# Tuning a minibinder against a DUF2190 family protein

Target sequence: MAATHFSGPVQAGTKKDADQTGAANIGSVLLTQTLTLTQNGTTAVTAAFVLPANSQIVGFNVDTVTAWNSGTSDTLTIGTAAAGSQYVGGVSVATAARAAISYTAAELLAMSNIGVNTTVDVTVTPVGTAATAGTTIVTIEYIQAAQ

Starting minibinder: SKLKHPIPKPPILMPADPNIKMTVRFTMEKEDGKIETADLELDPTLTNEEAQKEAEEFIEKLRKEFQ

The predicted pose of the binder on its target:
Amino acid sequence: MAATHFSGPVQAGTKKDADQTGAANIGSVLLTQTLTLTQNGTTAVTAAFVLPANSQIVGFNVDTVTAWNSGTSDTLTIGTAAAGSQYVGGVSVATAARAAISYTAAELLAMSNIGVNTTVDVTVTPVGTAATAGTTIVTIEYIQAAQ
Amino acid sequence: SKLKHPIPKPPILMPADPNIKMTVRFTMEKEDGKIETADLELDPTLTNEEAQKEAEEFIEKLRKEFQ
């Protein structure tokens, strides 16, 4: 198999007509966004991805580069608002590792159809003392439903 | 070898935060059954309109490469 990988641009659109026999138009484009959350003492930290209407979330990667050190807990959630958990219901970022994520049926359902342009909010909530360390990289992978 | 299917153009919304990186991976099946991938990294400072234009240009380059 020959593979060609390089950076370059993308544009929106799906095309469904008789000339696209056997086309898997939507599954052939995978979009990702990557953000980084850095500790802010005792304050919860939120950042957001922006997804267009008719997205399907494939999944998230949560990679902690520097462990958060609030003491009692440092928990990451992903949802439809700050501190929300509709997509990811809490994983620890207190260990420098890739988090193991298991989705519930309700989370998978929420991920399957993003009906309108929306934000996907990633929040780390510290509990304990003021963190002096903590860096986590979060990646969302998503595809576009056919229109 | 030619592509088996047209390259789709997904909608693009750029994040408001310039520190969020966006990448689009195209996976293309050729008529001979071989699979090609191409990754587009979008400058996070682009507007939606600029990102859409950049993606159109990239897709056109891919079409030419595999025609």
């Amino acid at each position: 198999m020959a593979a060609t990988h390089f950076s370059g641009p993308v544009q929106a659109g799906t095309k469904k007509d008789a000339d696209q026999t056997g086309a898997a138009n939507i599954g052939s484009v995978l979009l990702t966004q990557t953000l980084t959350l850095t500790q802010n003492g005792t304050t919860a930290v939120t950042a957001a991805f922006v997804l267009p209407a008719n997205s399907q979330i494939v999944g998230f990667n949560v990679d902690t580069v520097t462990a958060w050190n609030s003491g009692t807990s440092d928990t990451l959630t992903i949802g439809t608002a700050a501190a929300g958990s509709q997509y990811v219901g809490g994983v620890s970022v207190a260990t420098a590792a890739r988090a193991a994520i298991s989705y519930t049926a309700a989370e998978l359902l929420a991920m399957s159809n993003i009906g309108v342009n929306t934000t996907v909010d990633v929040t780390v909530t510290p509990v304990g003392t003021a963190a002096t360390a903590g860096t986590t990289i979060v990646t969302i992978e998503y595809i576009q439903a056919a229109q | 070898s030619k592509l088996k299917h047209p390259i789709p153009k997904p909608p693009i919304l750029m994040p408001a935060d310039p520190n969020i990186k966006m990448t689009v991976r195209f996976t293309m099946e050729k008529e001979d059954g071989k699979i090609e991938t191409a990754d587009l990294e979008l400058d996070p400072t682009l507007t939606n309109e600029e990102a859409q234009k950049e993606a159109e240009e990239f897709i056109e380059k891919l079409r030419k490469e595999f025609q």

The target is a DUF2190 family protein from Alphaproteobacteria, or possibly one domain of it. The site centres on a target strand running from S28 to L35. The 67-residue binder lays its first strand alongside, with binder K21, T23, R25 and T27 making backbone hydrogen bonds to target T34, T32, L30 and S28, respectively. Between them, binder M22, V24 and F26 rest against target Q33, L31 and V29.

A proline-rich binder loop precedes this strand. Its P8 and P10 lie against target V29, its P11 meets target Q144, and its L13 sits on a patch formed by target V50, P52 and N117.

All structures and outcomes here come from computation, not from experiment. Each step applies substitutions to the baseline, the best design so far, and is compared with it.

## Step 1: D39N+L40E

D39N+L40E, in the binder's second strand, comes out behind the starting design in the prediction. Binder position 39 only grazes target F6, as either aspartate or asparagine, and position 40 has no lasting target contact before or after. The binder shifts, bringing its H5 against target I26 and its P10 against target Q144.

These contacts do not explain the loss. Trading a hydrophobic leucine for a charged glutamate may unsettle the binder's own fold, but neither substitution is tested alone. Both are dropped.

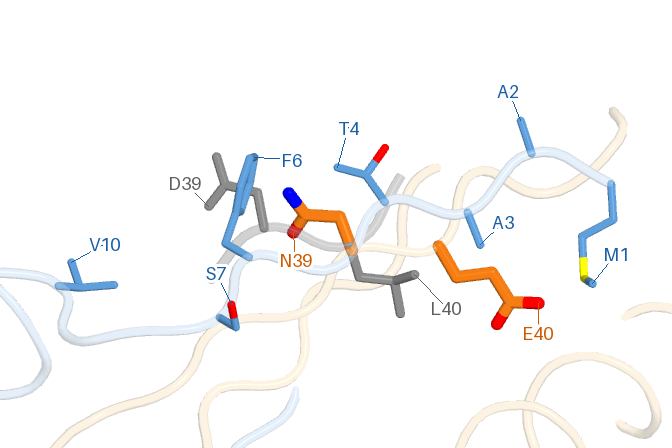
D39N+L40E, with old side chains in gray, new ones in orange and target residues, including T4, F6 and S7, in blue. Dashes in these pictures mark polar contacts in a single prediction; only those that persist from model to model count as bonds in the text.

## Step 2: K21P

K21P underperforms by a wide margin in silico. In the baseline, binder K21 lies in the first strand and makes a backbone hydrogen bond with target T34. With proline there, the binder cannot be placed reliably, so there are no new contacts to compare.

Proline lacks an amide hydrogen and restricts the backbone, so it probably disrupts the pairing between the strands. K21 stays.

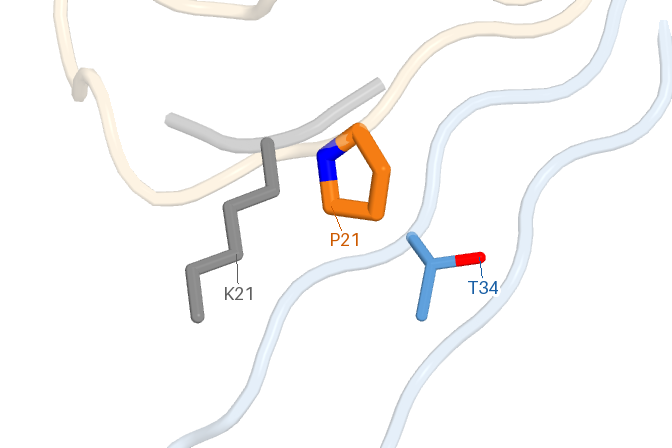
Binder K21P beside target T34.

## Step 3: P6K

With P6K in the loop, the design comes out ahead in the prediction. Binder P6 has no persistent contact with the target, and the new lysine only brushes target G27. The larger change is next door: the binder repositions, and its H5 settles against target I26 and G27 and hydrogen bonds to the G27 backbone.

Removing a rigid proline may let this part of the loop approach the target, which would make the benefit largely indirect. P6K enters the baseline.

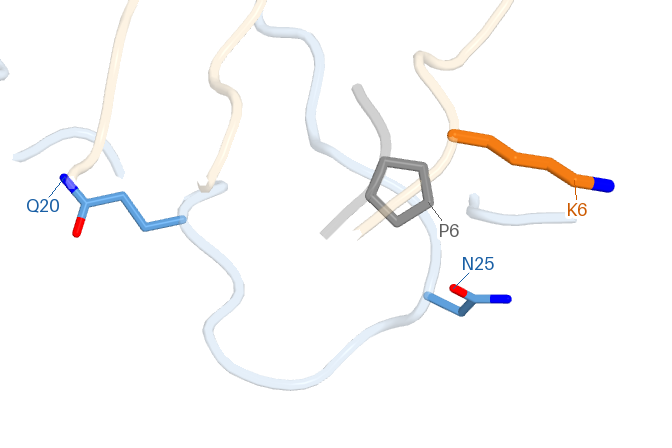
Binder P6K with target Q20 and N25.

## Step 4: P11Q+L13F

The loop pair P11Q+L13F underperforms the new baseline in silico. Binder P11 rests against target Q144, whereas Q11 leans on target P52 and hydrogen bonds to Q144 through its own backbone. Binder F13 meets the same target residues as leucine does: V50, P52 and N117. Nearby, binder P10 loses its contact with target L31.

A new hydrogen bond is not enough to carry the pair, and this step alone cannot assign the loss to either substitution. Neither is kept.

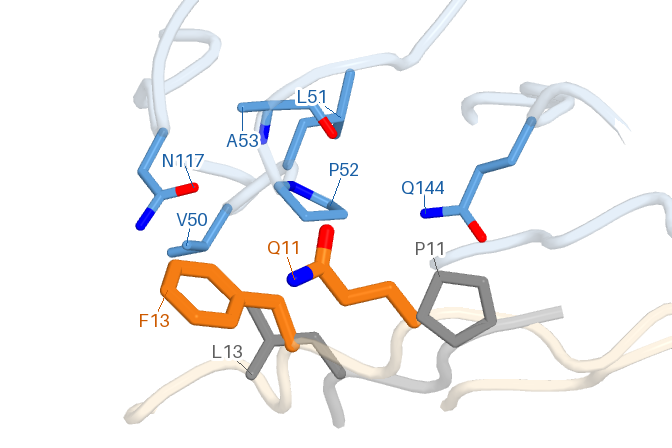
Binder P11Q+L13F with target V50, P52, N117 and Q144.

## Step 5: L13F

On its own, L13F falls behind in the prediction. Binder L13 spans target V50, P52 and N117, while the phenylalanine retains only P52.

Both side chains are hydrophobic, so the difference probably lies in shape: a branched leucine may fit this patch better than a larger, flat ring. The baseline keeps L13.

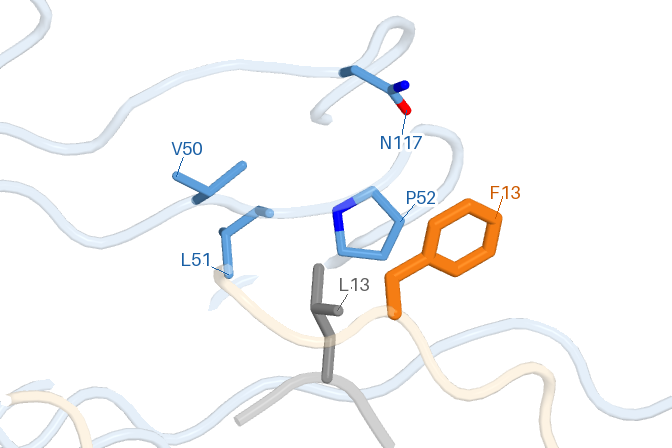
Binder L13F near target V50, L51, P52 and N117.

## Step 6: P11Q+T27I

P11Q+T27I outperforms the baseline in silico. In the binder's loop, Q11 exchanges proline's packing against target Q144 for a hydrogen bond from its backbone to that residue. In the first strand, binder I27 keeps the backbone bond to target S28 and also presses against it. Elsewhere, binder P15 gains contact with target Q33, while binder P10 comes away from target V29 and L31.

Glutamine frees the loop backbone, and isoleucine preserves threonine's strand-friendly branching while adding nonpolar surface. Either could contribute. Both join P6K in the baseline.

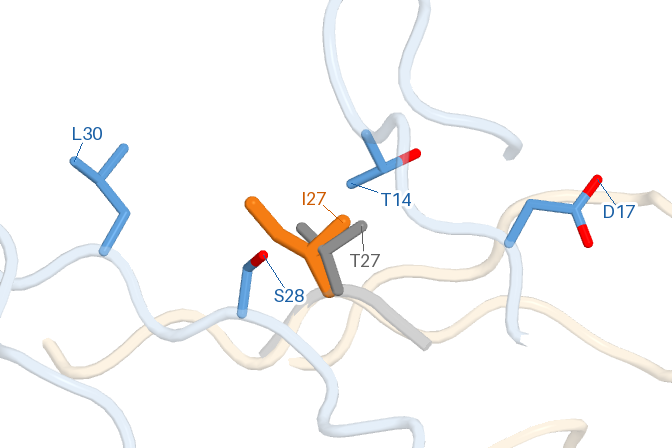
The T27I substitution with target T14, D17, S28 and L30.

## Step 7: H5N+K6P

H5N+K6P finishes about level with the baseline in the prediction. Binder H5 lies along target N25, I26 and G27 and hydrogen bonds to the G27 backbone, and in the current baseline binder K6 makes backbone bonds with target N25 and G27. After the substitutions, N5 only skims target A24, I26 and G27, and P6 holds no stable contact.

The contacts do not account for this tie, especially given the earlier gain from P6K. It cautions against treating these loop bonds as essential. The baseline is unchanged.

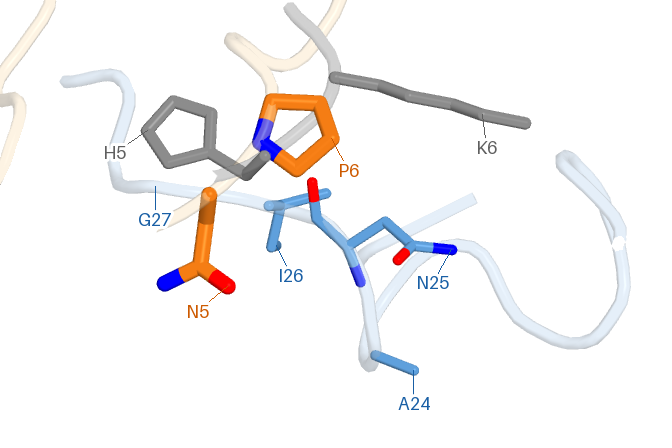
Binder H5N+K6P with target A24, N25, I26 and G27.

## Step 8: L13F

L13F, now on a baseline carrying Q11 and I27, again underperforms in silico. This time the binder's ring keeps leucine's contacts with target V50, P52 and N117, and reaches target L51 as well.

Phenylalanine thus loses whether it touches less of the patch or more. The quality of the fit, or the cost of accommodating the ring, is a likelier explanation than coverage. L13 remains.

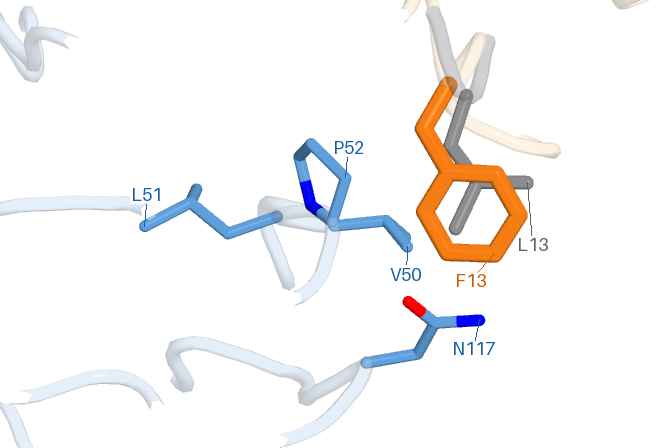
Target V50, L51, P52 and N117 around binder L13F.

## Step 9: K4R+L13D

The prediction puts K4R+L13D, both in the loop, behind the baseline. The backbone of binder K4 hydrogen bonds to target N25, which R4 scarcely reaches. Binder D13 gives up leucine's contacts with target V50 and N117 and only grazes P52. Binder M22 also loses target Q33.

A short, charged aspartate is a poor partner for valine and proline, which plausibly contributes, though the effect of K4R cannot be separated. The pair is discarded.

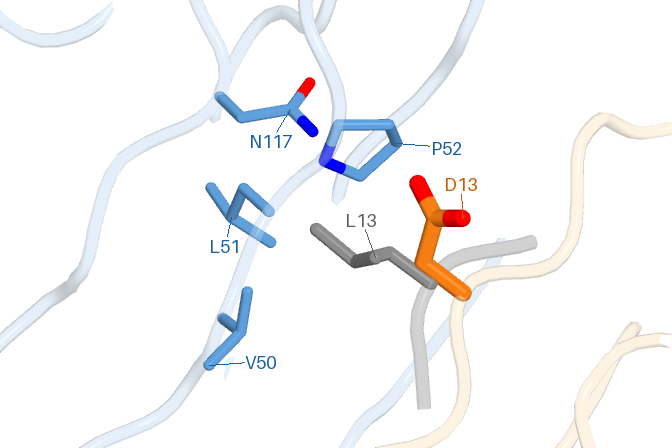
The L13D substitution with target V50, L51, P52 and N117.

## Step 10: K9T+Q11N

K9T+Q11N makes no clear difference in silico. In the loop, binder K9 has only a glancing contact with target Q147, and T9 has none that persists. Binder N11 keeps the hydrogen bond that the Q11 backbone makes to target Q144.

Since that bond uses the binder's main chain, it is reasonable that a shorter amide side chain serves about as well. The baseline retains K9 and Q11.

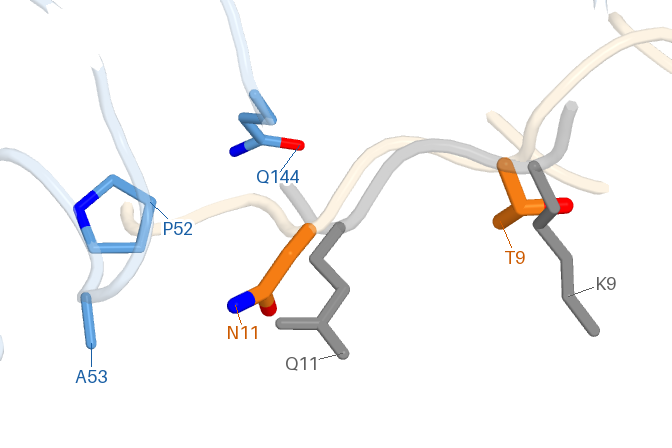
Binder K9T+Q11N with target P52, A53 and Q144.

## Step 11: K21E+F26N

K21E+F26N, in the first strand, comes out far behind in the prediction. Binder E21 preserves the backbone bond with target T34 despite the reversed charge. Binder F26 rests on target V29, but the smaller, polar N26 makes only faint contact with target S28 and V29.

Losing hydrophobic cover over V29 is the most visible candidate for the drop. The charge change at position 21 could also matter, and neither substitution goes forward.

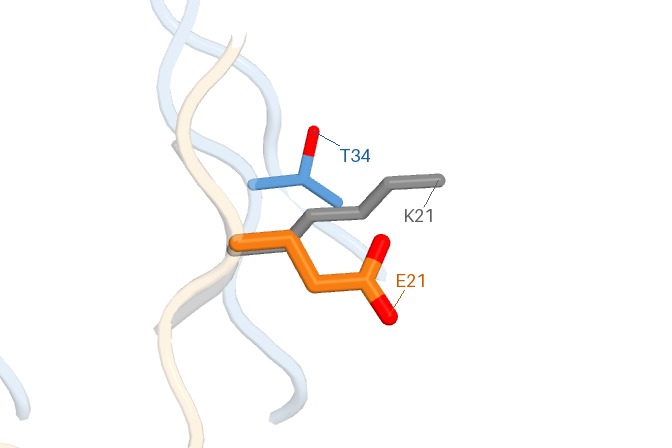
The K21E substitution beside target T34.

## Step 12: P8F

P8F outperforms the baseline in silico. Binder P8, in the loop, already touches target I26, G27, S28 and V29. Phenylalanine keeps all of these and extends to target Q144, A145 and A146, near the end of the chain. Binder V24 also picks up target V29.

The large ring appears to bridge two stretches of the target that proline is too small to span. F8 joins the baseline.

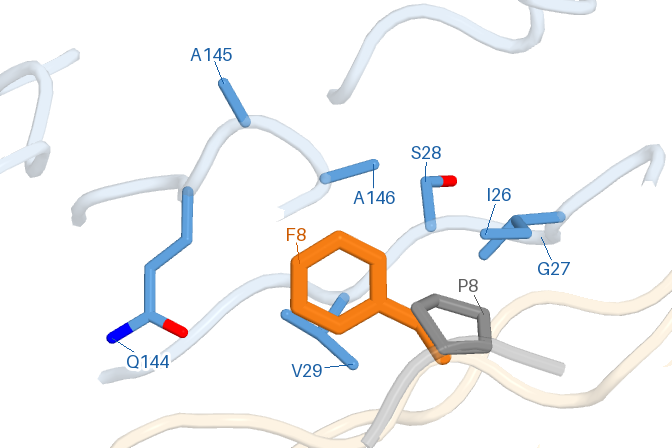
Binder P8F with target I26 to V29 and Q144 to A146.

## Step 13: I20V

I20V roughly ties with the baseline in the prediction. Binder position 20 sits just before the first strand, and both isoleucine and valine lie against target L35 and F49, although the binder's placement shifts.

This hydrophobic patch seems to accept either branched side chain, with little dependence on isoleucine's extra carbon. I20 is retained.

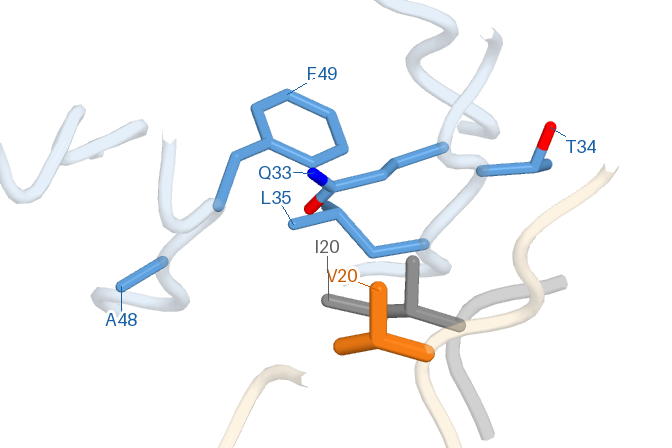
Binder I20V with target Q33, L35, A48 and F49.

## Step 14: P10S+F26V

P10S+F26V underperforms heavily in silico. Binder P10 lightly touches target V29, L31 and Q144, and S10 settles more firmly on V29. In the first strand, binder V26 hardly reaches V29, where F26 had rested. The binder shifts, gaining a backbone bond from its F8 to target G27 and a contact from its I20 to target Q33. Meanwhile, binder H5 loses its contact with target N25 and its bond to G27, and binder K6 loses its bond to N25.

Both designs that replace F26 fare very poorly, which suggests that bulk matters there as well as hydrophobicity. Each carries a second substitution, however, so this remains an inference. The baseline stands.

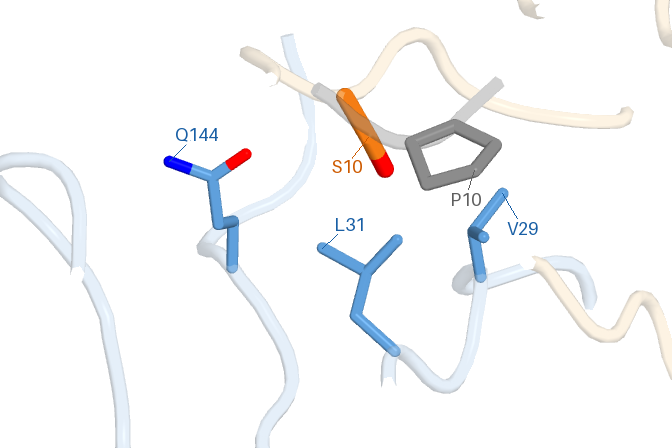
The P10S substitution with target V29, L31 and Q144.

## Step 15: F8T

With F8T, the design comes out behind in the prediction. Binder T8 hydrogen bonds to the backbone of target G27 and still touches V29, but loses the rest of the ring's packing, including target Q144 to A146. The backbone bonds from binder K6 to target N25 and G27 also disappear, as does the contact between binder V24 and target V29.

A small polar residue apparently cannot replace broad aromatic packing here, even with a new hydrogen bond. F8 stays.

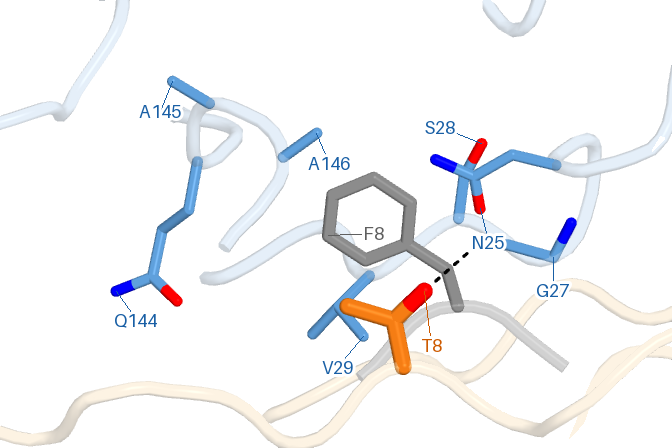
Binder F8T with target G27, V29 and Q144 to A146.

## Step 16: I27T+K34G

I27T+K34G underperforms the baseline in silico. Binder T27 keeps the backbone bond to target S28, and binder position 34, in the second strand, has no sustained target contact in either form. Binder K6 loses its backbone bond to target N25 and binder F8 loses target S28, while binder P10 gains target V29.

Threonine might alter how the loop sits, and glycine might loosen the second strand, but their effects are mixed here. Neither is adopted.

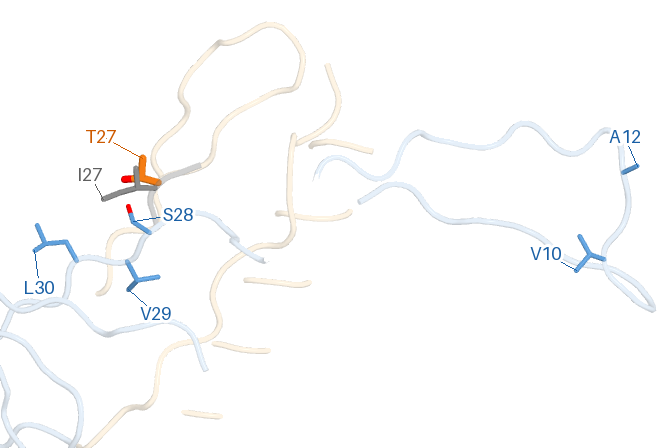
The I27T substitution with target V10, A12, S28, V29 and L30.

## Step 17: H5T

H5T leaves the prediction essentially unchanged. Binder T5 still lies against target N25 and I26, but lacks histidine's packing and hydrogen bond at target G27. Binder P10 gains contact with target V29.

Together with step 7, this suggests that the histidine's bond to G27 is dispensable. With no gain from the substitution, H5 remains.

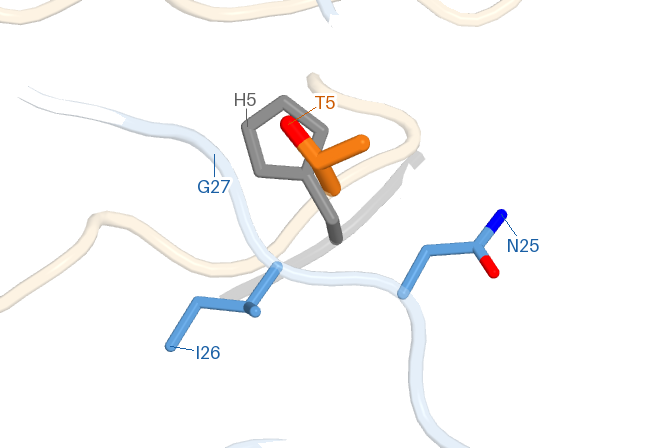
Binder H5T with target N25, I26 and G27.

## Step 18: I27T

I27T alone lands far behind the baseline in the prediction. The backbone bond from binder position 27 to target S28 survives, and the visible changes are in the loop. Binder K6 loses its backbone bonds to target N25 and G27, binder F8 loses target S28, and binder P10 gains target V29.

This isolates isoleucine as important in this baseline. Its nonpolar side chain may help seat the strand and the neighbouring loop, although the K6 bonds vanish without penalty in step 7, so the explanation is incomplete. Nor do the contacts establish why the loss is larger than with K34G included. I27 is kept.

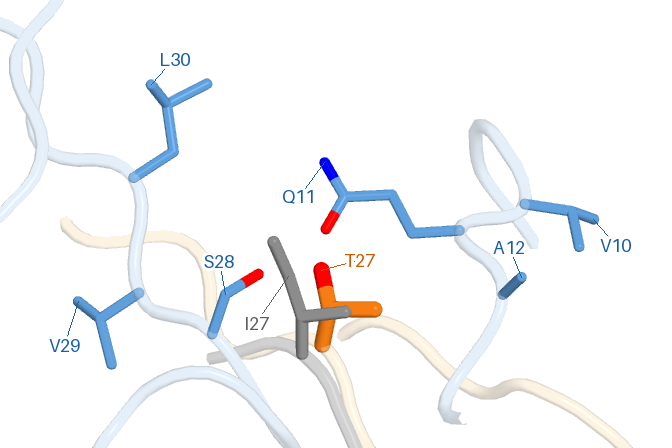
Binder I27T with target V10 to A12 and S28 to L30.

## The resulting design

The best design is the baseline set in step 12, carrying P6K+P8F+P11Q+T27I. It comes out far ahead of the start in the prediction, and its interface is modelled with confidence.

Final sequence: SKLKHKIFKPQILMPADPNIKMTVRFIMEKEDGKIETADLELDPTLTNEEAQKEAEEFIEKLRKEFQ

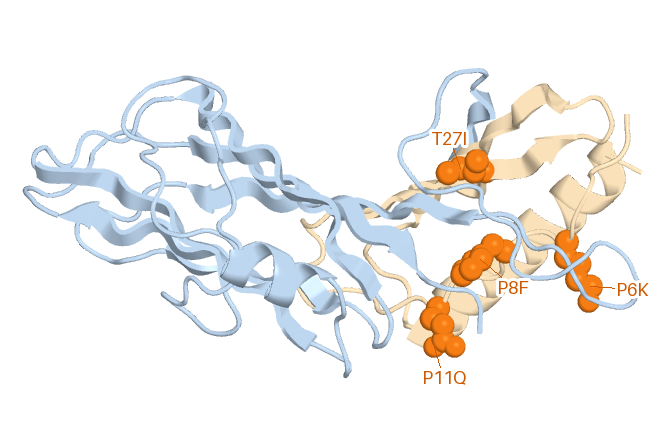
The whole final complex, with the target in pale blue, the binder in pale orange and the side chains that differ from the start as orange spheres.

## What this target wants from a binder

The predictions favor a binder strand, positions 21 to 27, that pairs backbone to backbone with target S28 to T34. Isoleucine is strongly preferred to threonine at binder position 27. A large hydrophobic residue at binder position 26, over target V29, also appears valuable, though that evidence comes only from paired substitutions.

In the binder's loop, the predictions favor an aromatic ring at position 8, reaching from target I26 to V29 across to Q144 to A146, and leucine at position 13, against target V50, P52 and N117. Lysine in place of proline helps at binder position 6 when tested alone, although its reversal alongside H5N is neutral. Other binder positions are more forgiving: 11 bonds to target Q144 through its backbone as glutamine or asparagine, 20 accepts isoleucine or valine, and 5 accepts histidine or threonine.

The binder substitutions to avoid, by these predictions, are proline at 21, threonine at 8 or 27, and phenylalanine at 13. Aspartate at 13 and smaller residues at 26 are also suspect. Aromatic bulk helps at position 8 and hurts at 13, so the predictions favor matching each side chain to its patch over simply adding contacts.